# Tuning a helical minibinder against a viral TNase-like protein

The target, a TNase-like domain-containing protein from a viral metagenome (possibly one domain of it): MDWDSVNNKTPLFSLDGSFLQCKVVNVYDGDTCKVVFPFSEKMYRWNIRLTGYDTPEMRPPKNQENRELEKQLAYKARDFLTSKVMNTNQLVYIKCGEFDKYGRLLGTLFINKEDEKSINQLMIDEGYGYEYDGGTKKKFISL

The starting minibinder, 65 residues long: HETAREVAKLLSLLEKAIRQLDERPDDGRTPRQARSMRAFLLRNLARMAREYPEATARYARGEFQ

The predicted pose of the binder on its target:
């Protein structure tokens, strides 16, 4: 053990660039789920934010314009993601990014490890999510 | 299974949202965010037409007004 070699420049823990099989154990909404994969020979549950897109909110504010549309599209997005992961016996591949400011692991999911199109891109292409540019989150459709 | 009336309601909500987006572009979105939202809404219309072609045709004829 060499404690003299560590300091404030020692890297932060990161999974960025990891690519591995995982089991999806929970789908919360169209862009948020939980998966299990091993780290240091132990299985852990990881909170995943699917990167690159947003989905409508499942519980929009009651006074928001287009609230009912947003709710319906949110549930459709969650149901579509759920169906995709259940069709693979919950087993998919994750390409890991960084952790976000809320502690979620940013991730890109693939049904098969050789697939060029991610589940993230499929969500956009099939009309369940919309591209996200990293700015402040805006209300769905507000006037 | 969604009924034809339920499909028609969702189609009308989608068309209204697209109109609102087109009529009020200055709602704090960047042009890229606005294009992304519009494309999302149009993809949803297209999906509803693919999945419910008869209900969509009836909606387009005004049968639910």
């Amino acid at each position: 053990m060499d404690w003299d070699s560590v300091n404030n420049k020692t890297p932060l823990f990161s999974l960025d660039g990891s690519f591995l099989q995982c089991k999806v154990v929970n789908v919360y909404d169209g862009d948020t789920c939980k998966v299990v994969f091993p780290f240091s020979e132990k299985m852990y549950r990881w909170n995943i934010r699917l990167t690159g897109y947003d989905t409508p909110e499942m519980r929009p504010p009651k006074n928001q314009e287009n609230r009912e549309l947003e709710k319906q599209l949110a549930y459709k997005a969650r149901d579509f993601l759920t169906s995709k992961v259940m069709n693979t016996n919950q087993l998919v591949y994750i390409k890991c990014g960084e952790f976000d400011k809320y502690g979620r692991l940013l991730g890109t999911l693939f049904i098969n490890k050789e697939d060029e199109k991610s589940i993230n891109q499929l969500m956009i292409d099939e009309g369940y999510g919309y591209e996200y540019d990293g700015g402040t989150k805006k209300k769905f459709i507000s006037l | 299974h969604e009924t034809a009336r339920e499909v028609a309601k969702l189609l009308s909500l989608l068309e209204k949202a697209i109109r609102q987006l087109d009529e009020r572009p200055d709602d704090g979105r960047t042009p890229r965010q606005a294009r992304s939202m519009r494309a999302f809404l149009l993809r949803n219309l297209a999906r509803m037409a693919r999945e419910y072609p008869e209900a969509t045709a009836r909606y387009a004829r005004g049968e639910f007004q």

The site has a helical face, formed by target L69, Q72, L73 and K76, and a loop surface running through G127–D133 and K138–L143. At the start, binder helix 1 lays L10, L13 and L14 along the helical face. Helix 2 sets M37 and F40 against the loops, with F40 reaching target P56, L73, G127–Y130 and F140, while its polar side chains hydrogen bond mostly to the target's backbone.

Every structure and effect described here comes from prediction, and no binding was measured. Each variant is compared with its parent, the best design up to that point. Mutated positions always belong to the binder.

## 1. F40->I/R43->K

F40->I/R43->K underperforms the starting design in silico by a wide margin, and no reliable complex emerges. The parent's F40 spreads its ring across the target surface around Y128 and Y130, while R43 rests on target G127. A short, beta-branched isoleucine probably covers that surface poorly, though this pair alone cannot assign the loss.

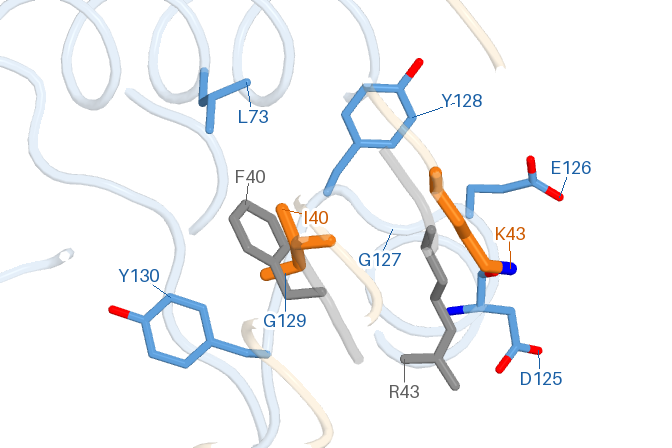
F40->I/R43->K near target L73 and D125–Y130, with old side chains in gray, new ones in orange and target residues in blue. Each close-up shows one of several predicted models, with close polar atoms joined by dashes; the text counts only contacts that most of the models share.

## 2. L10->F/F40->M

With L10->F/F40->M, predicted affinity rises, and this variant becomes the parent. L10 reached only target Q72, whereas F10 also lies across L69, L73 and K76. M40 keeps target P56 and G127–Y130 but gives up L73 and F140. Nearby, binder S36 settles against Y130 and E131, and R43 gains a hydrogen bond to the D125 backbone. The broader coverage by F10 is a plausible source of the gain, but the mutations are not separated.

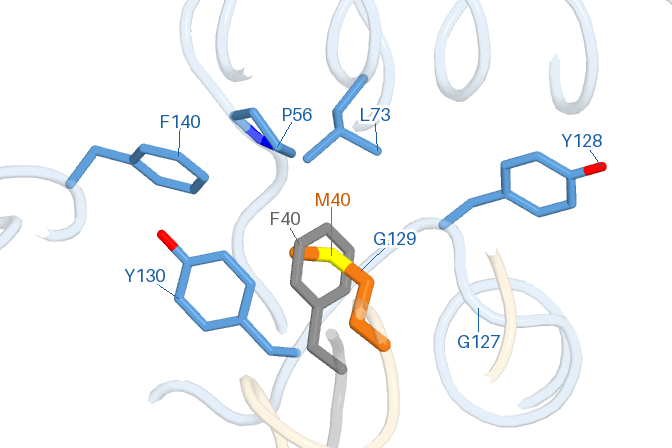
F40->M among target P56, L73, G127–Y130 and F140.

## 3. L14->A/L21->M/R47->V

The combination L14->A/L21->M/R47->V is predicted to be strongly deleterious. A14 only grazes target L69, where the leucine packed, while M21 preserves the contact with I141. V47 has neither the reach nor the donors of arginine, so the hydrogen bonds to target Y128 and the E126 backbone disappear. Either shortened side chain could account for the result.

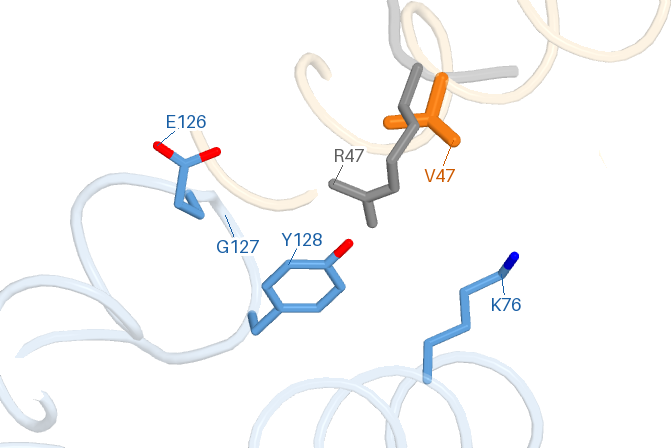
R47->V beside target K76 and E126–Y128.

## 4. F10->N

F10->N lowers predicted affinity. Asparagine hydrogen bonds to target Q72 but abandons the ring's packing across L69, Q72, L73 and K76. As a lone mutation, it suggests that this patch of leucines and long aliphatic stems gains more from nonpolar cover than from an exposed hydrogen bond.

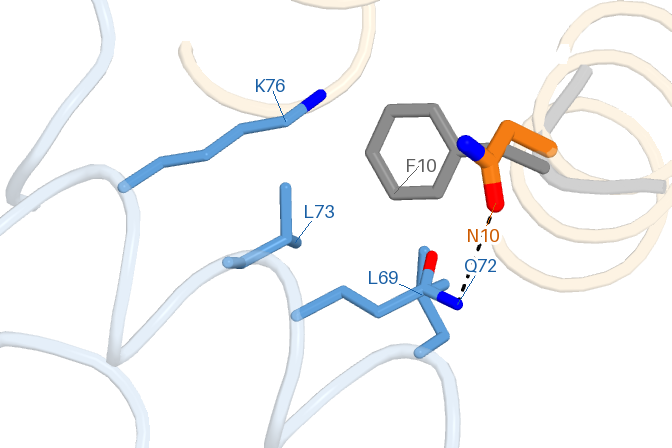
F10->N against target L69, Q72, L73 and K76.

## 5. F10->Y/R32->D

Predicted affinity falls steeply for F10->Y/R32->D. Y10 retains most of the phenylalanine's contacts, losing target L73. D32 removes the salt bridge R32 made with target E131 and puts a like charge near it. The charge reversal is an obvious suspect, though the tyrosine hydroxyl may also be unwelcome beside the leucines.

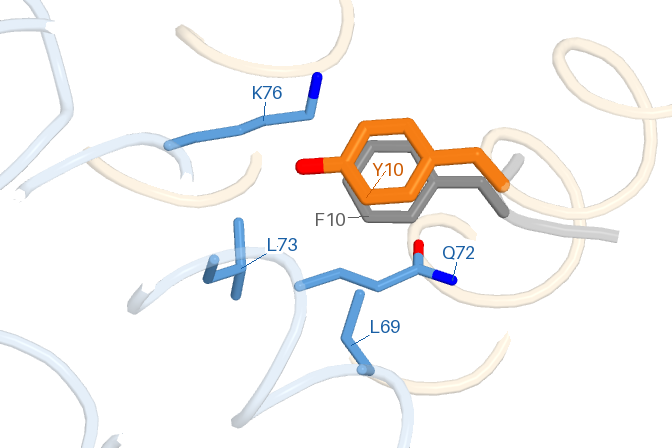
F10->Y against target L69, Q72, L73 and K76.

## 6. R24->Q/L41->R

R24->Q/L41->R falls far short of the parent in silico, with no dependable binding mode. The parent's R24 hydrogen bonds to the target S142 backbone and lies on S142 and L143, which a shorter glutamine may struggle to do. L41 only brushes target L69, L73 and I141, but arginine would bring a charge into those hydrophobic surroundings.

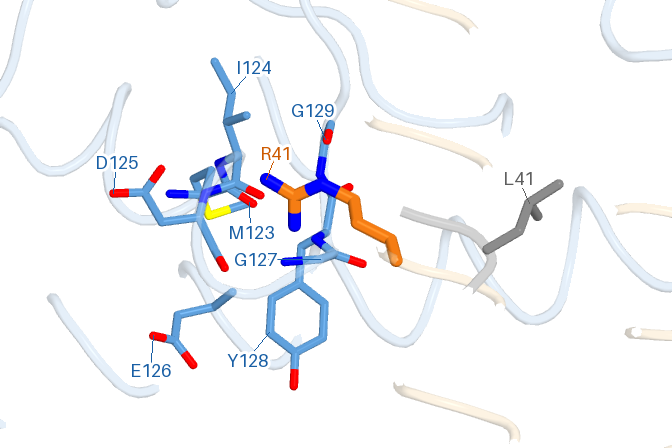
L41->R, superimposed on the parent's pose, with target M123–G129.

## 7. K16->R/D27->Y/L41->G

For K16->R/D27->Y/L41->G the predicted effect is severely deleterious, and the binder cannot be placed with confidence. Neither K16 nor D27 has a stable target contact in the parent, and L41 is marginal, so lost contacts explain little. Glycine may weaken helix 2 and leave a cavity where the leucine sat.

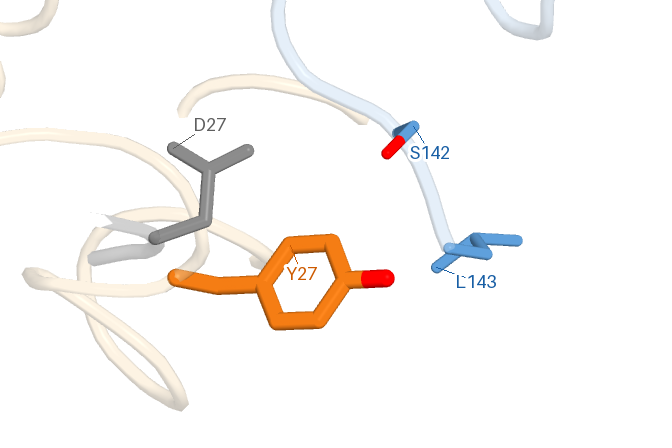
D27->Y, superimposed on the parent's pose, near target S142 and L143.

## 8. Q20->N/M37->S/R43->K

Q20->N/M37->S/R43->K brings a large drop in predicted affinity. N20 loses the glutamine's hydrogen bond to target N66 and its packing on I141 and L143. S37 is too small to replace methionine against Y130, F140 and I141. K43 stays engaged, moving its backbone hydrogen bond from target D125 to I124, which makes the two truncations the likelier causes.

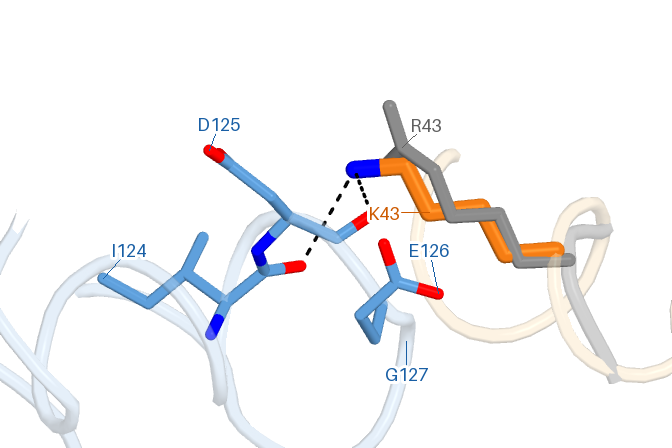
R43->K alongside target I124–G127.

## 9. K16->E/S36->N

In silico, K16->E/S36->N badly underperforms. N36 still meets target Y130 but loses the serine's hydrogen bond to the E131 backbone. The binder also shifts: the previously unengaged position 16 now contacts target L69, binder L13 moves onto Q72 and L73, and F10 lets go of L69 and Q72. The new contacts apparently do not repay the old ones, and either mutation could drive the shift.

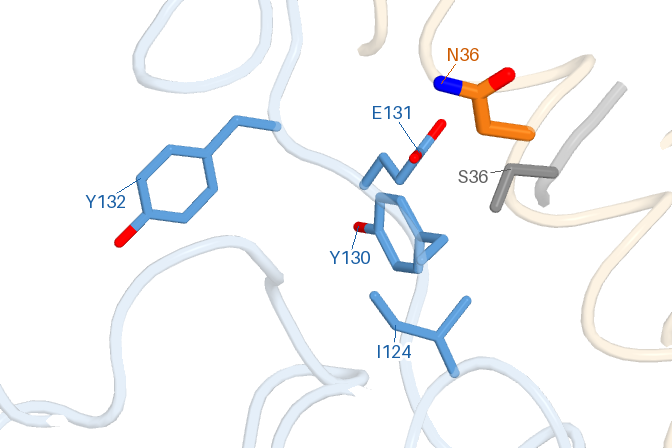
S36->N near target I124 and Y130–Y132.

## 10. S36->Y

On its own, S36->Y is predicted to be deleterious. The tyrosine lies on target E131 but loses the backbone hydrogen bond there and the packing on Y130. Binder R32 loses its salt bridge to E131 and R43 its bond to the D125 backbone, although R50 picks up target E126. A small side chain probably lets helix 2 sit close against this loop.

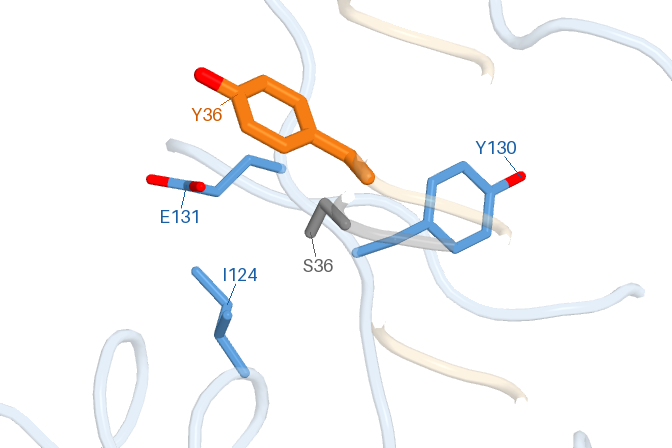
S36->Y near target I124, Y130 and E131.

## 11. F10->V/L14->V/Q33->W

Under F10->V/L14->V/Q33->W, predicted affinity falls sharply and the docking becomes uncertain. The valines shorten both side chains that the parent's F10 and L14 present to target L69, and they favor helices less. Tryptophan adds bulk where Q33 merely skimmed target E131–D133. Any of these could contribute.

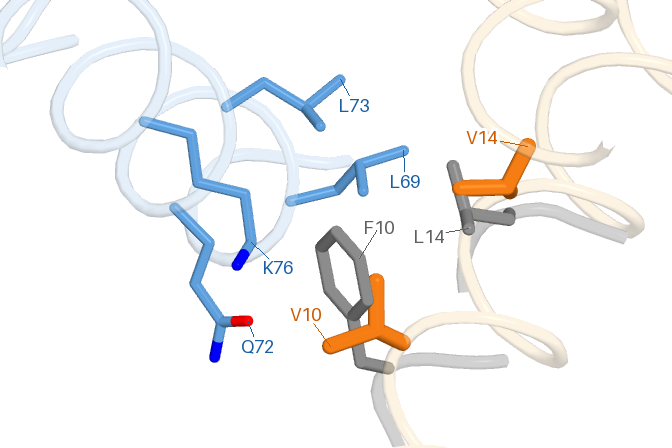
F10->V/L14->V facing target L69, Q72, L73 and K76.

## 12. E2->M

E2->M outperforms the parent in silico and is carried forward. E2 formed a salt bridge with target K76 in the starting design but has no persistent contact in the current parent. M2 only brushes Q72 and K76, and binder L21 loses its packing on I141. Methionine might extend the nonpolar cover beside F10, but such light contacts do not really explain the gain.

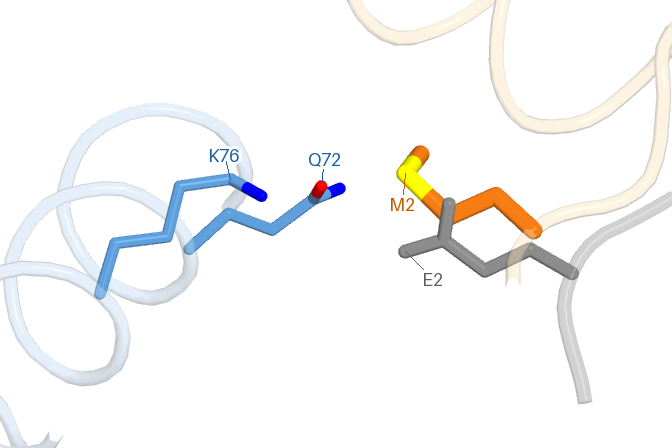
E2->M near target Q72 and K76.

## 13. L13->A/Q33->A/R43->Y

Predicted affinity declines with L13->A/Q33->A/R43->Y. A13 keeps target L69 and loses E68, while position 33 remains peripheral. Y43 trades the arginine's hydrogen bond to the D125 backbone for one to E126. It also removes a positive charge from this acidic helix end, a possible cost that the triple mutation does not isolate.

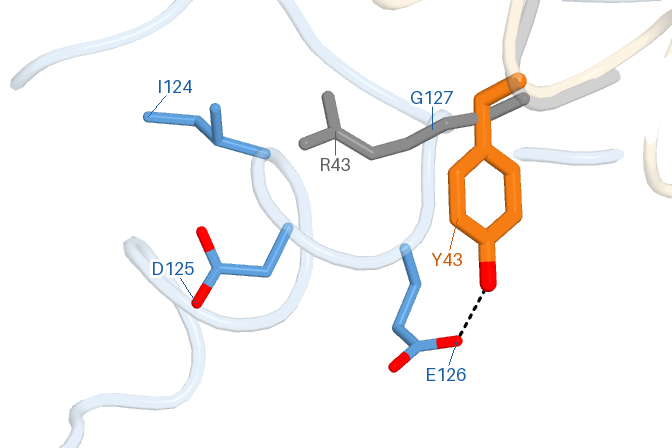
R43->Y alongside target I124–G127.

## 14. A17->W/R29->N/S36->R

A17->W/R29->N/S36->R is predicted to be highly deleterious. W17 reaches target N66, L69, E70 and F140, far beyond the alanine, but binder M37 loses I141. N29 fails to keep the arginine's hydrogen bonds to the K139 and F140 backbone. R36 loses the serine's bond to the E131 backbone, and the neighboring R32 salt bridge breaks, as it did with Y36. The added bulk may be prying established contacts apart.

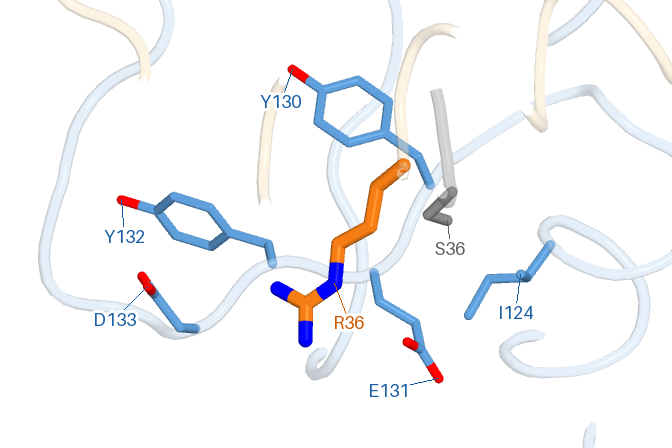
S36->R near target I124 and Y130–D133.

## 15. L13->A

L13->A alone is predicted to be neutral, and the parent stands. Alanine still packs on target L69, so the leucine's extra reach to E68 appears dispensable. This points to Q33->A, R43->Y or their combined context as the cause of the loss in variant 13.

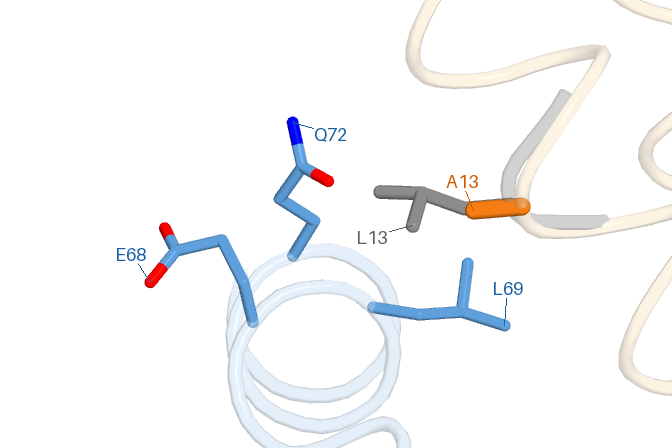
L13->A facing target E68, L69 and Q72.

## 16. L13->A/M40->F/R43->K

Predicted affinity rises with L13->A/M40->F/R43->K, which becomes the parent. A13 again holds target L69. The restored F40 recovers L73 and F140 beyond what methionine covered, and K43 hydrogen bonds to the I124 backbone in place of D125. Since L13->A was neutral alone, the gain probably lies with F40, K43 or both. K43 is evidently tolerated here, which casts suspicion on I40 in variant 1.

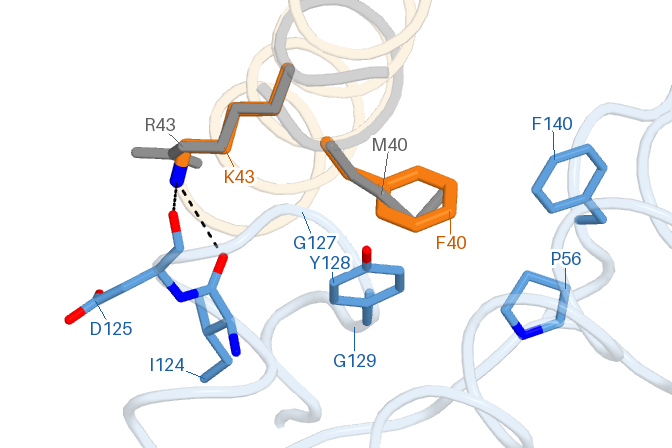
M40->F/R43->K with target P56, I124, D125, G127–G129 and F140.

## 17. F10->L/A13->E/L42->E

F10->L/A13->E/L42->E leaves predicted affinity essentially unchanged and is not retained. L10 shrinks back to target Q72 alone, E13 still packs on L69, and position 42 stays clear of the target. A salt bridge to target E65 passes from binder K16 to R24. The contacts do not explain why losing the ring costs so little. Leucine may be nonpolar enough where asparagine was not, or the glutamates may compensate.

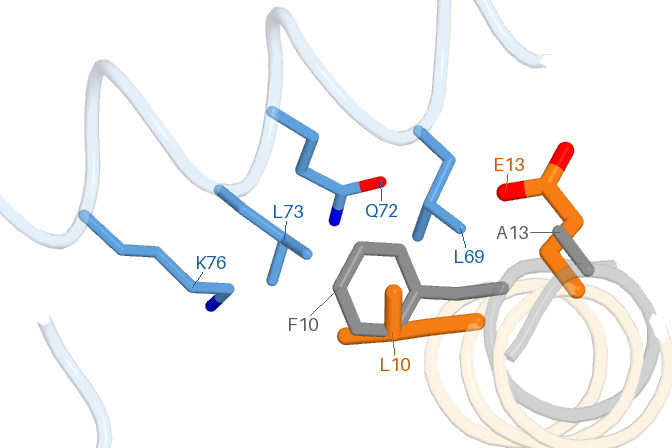
F10->L/A13->E facing target L69, Q72, L73 and K76.

## 18. A17->K/R24->L/R32->P

A17->K/R24->L/R32->P underperforms heavily in silico. K17 adds hydrogen bonds to the target F140 and I141 backbone, but binder Q20 loses I141 and R29 loses its bond to K139. L24 keeps L143 without the arginine's bond to the S142 backbone. P32 forfeits the E131 salt bridge and may distort helix 2. With so much disturbed, no one mutation can be blamed.

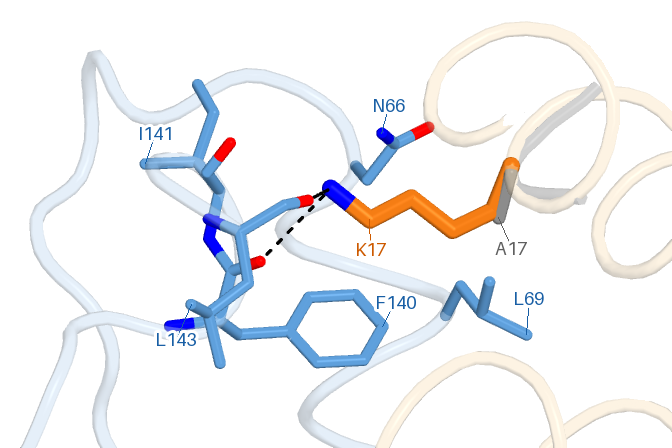
A17->K among target N66, L69, F140, I141 and L143.

## 19. L41->E

The single mutation L41->E causes a steep fall in predicted affinity. L41 only grazed target F140 and I141, and E41 makes no lasting contact. Yet the whole binder moves: F10 leaves L69, Q72 and L73, and binder E51 pairs with target K76. The leucine probably supports the hydrophobic packing that positions both helices, which would also fit the results with arginine and glycine in variants 6 and 7.

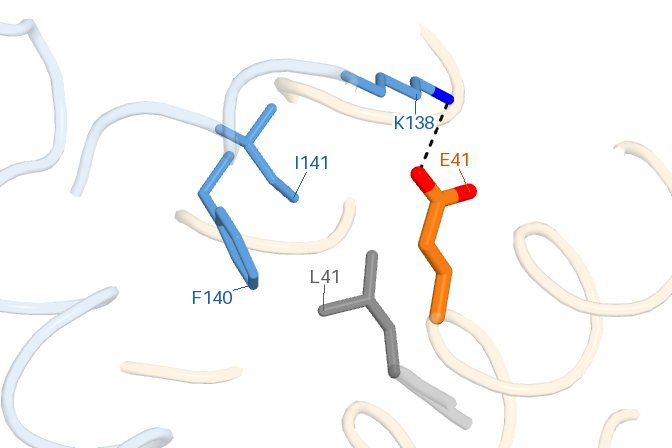
L41->E near target K138, F140 and I141.

## The final design and what the target wants

The best design overall is variant 16: HMTAREVAKFLSALEKAIRQLDERPDDGRTPRQARSMRAFLLKNLARMAREYPEATARYARGEFQ

It differs from the start by E2->M/L10->F/L13->A/R43->K, with position 40 back at phenylalanine. It far outperforms the starting design in silico, and its interface is predicted with confidence.

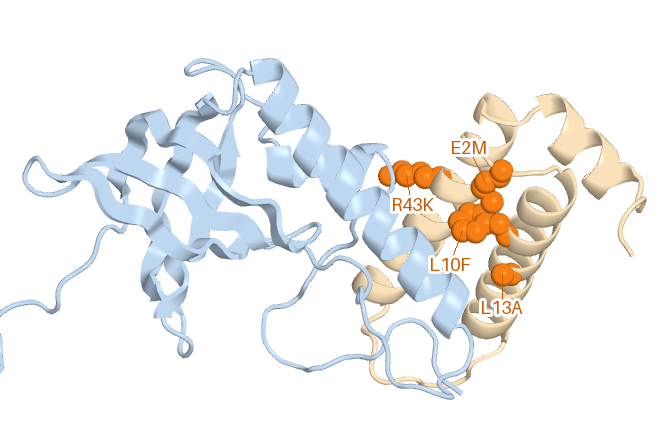
The final complex, with the target in pale blue, the binder in pale orange and side chains that differ from the start as orange spheres.

The predictions favor a hydrophobic center on helix 2. Binder F40 covers target P56, L73, G127–Y130 and F140, with methionine a workable substitute, while M37 meets Y130, F140 and I141, and L41 appears to support the arrangement. On helix 1, they favor nonpolar side chains facing the target's L69–K76 helix. Phenylalanine gives the broadest cover at position 10, although leucine keeps pace in one combination, and L14 stays on L69. Position 13 is permissive, and methionine is preferred to glutamate at position 2 for reasons that remain unclear.

Around that center, the favored designs use polar side chains that often bind the target's backbone. A small S36 bonds to E131, lysine or arginine at 43 engages the end of the I124–E126 helix, and N44 and R47 hold E126–Y128. Binder R24 and R29 reach target S142 and K139, R32 pairs with E131, and Q20 bonds to E65 and N66. Apart from S36, these were changed only in combination or not at all, so their individual worth is less certain.

The clearest predicted liabilities are an acidic residue at 41, a bulky one at 36 and a small polar one at 10. Combinations that shorten 14, 20, 37 or 47, put isoleucine at 40, enlarge A17 or remove the positive charge at 32 also fare poorly in silico, even when they make new contacts.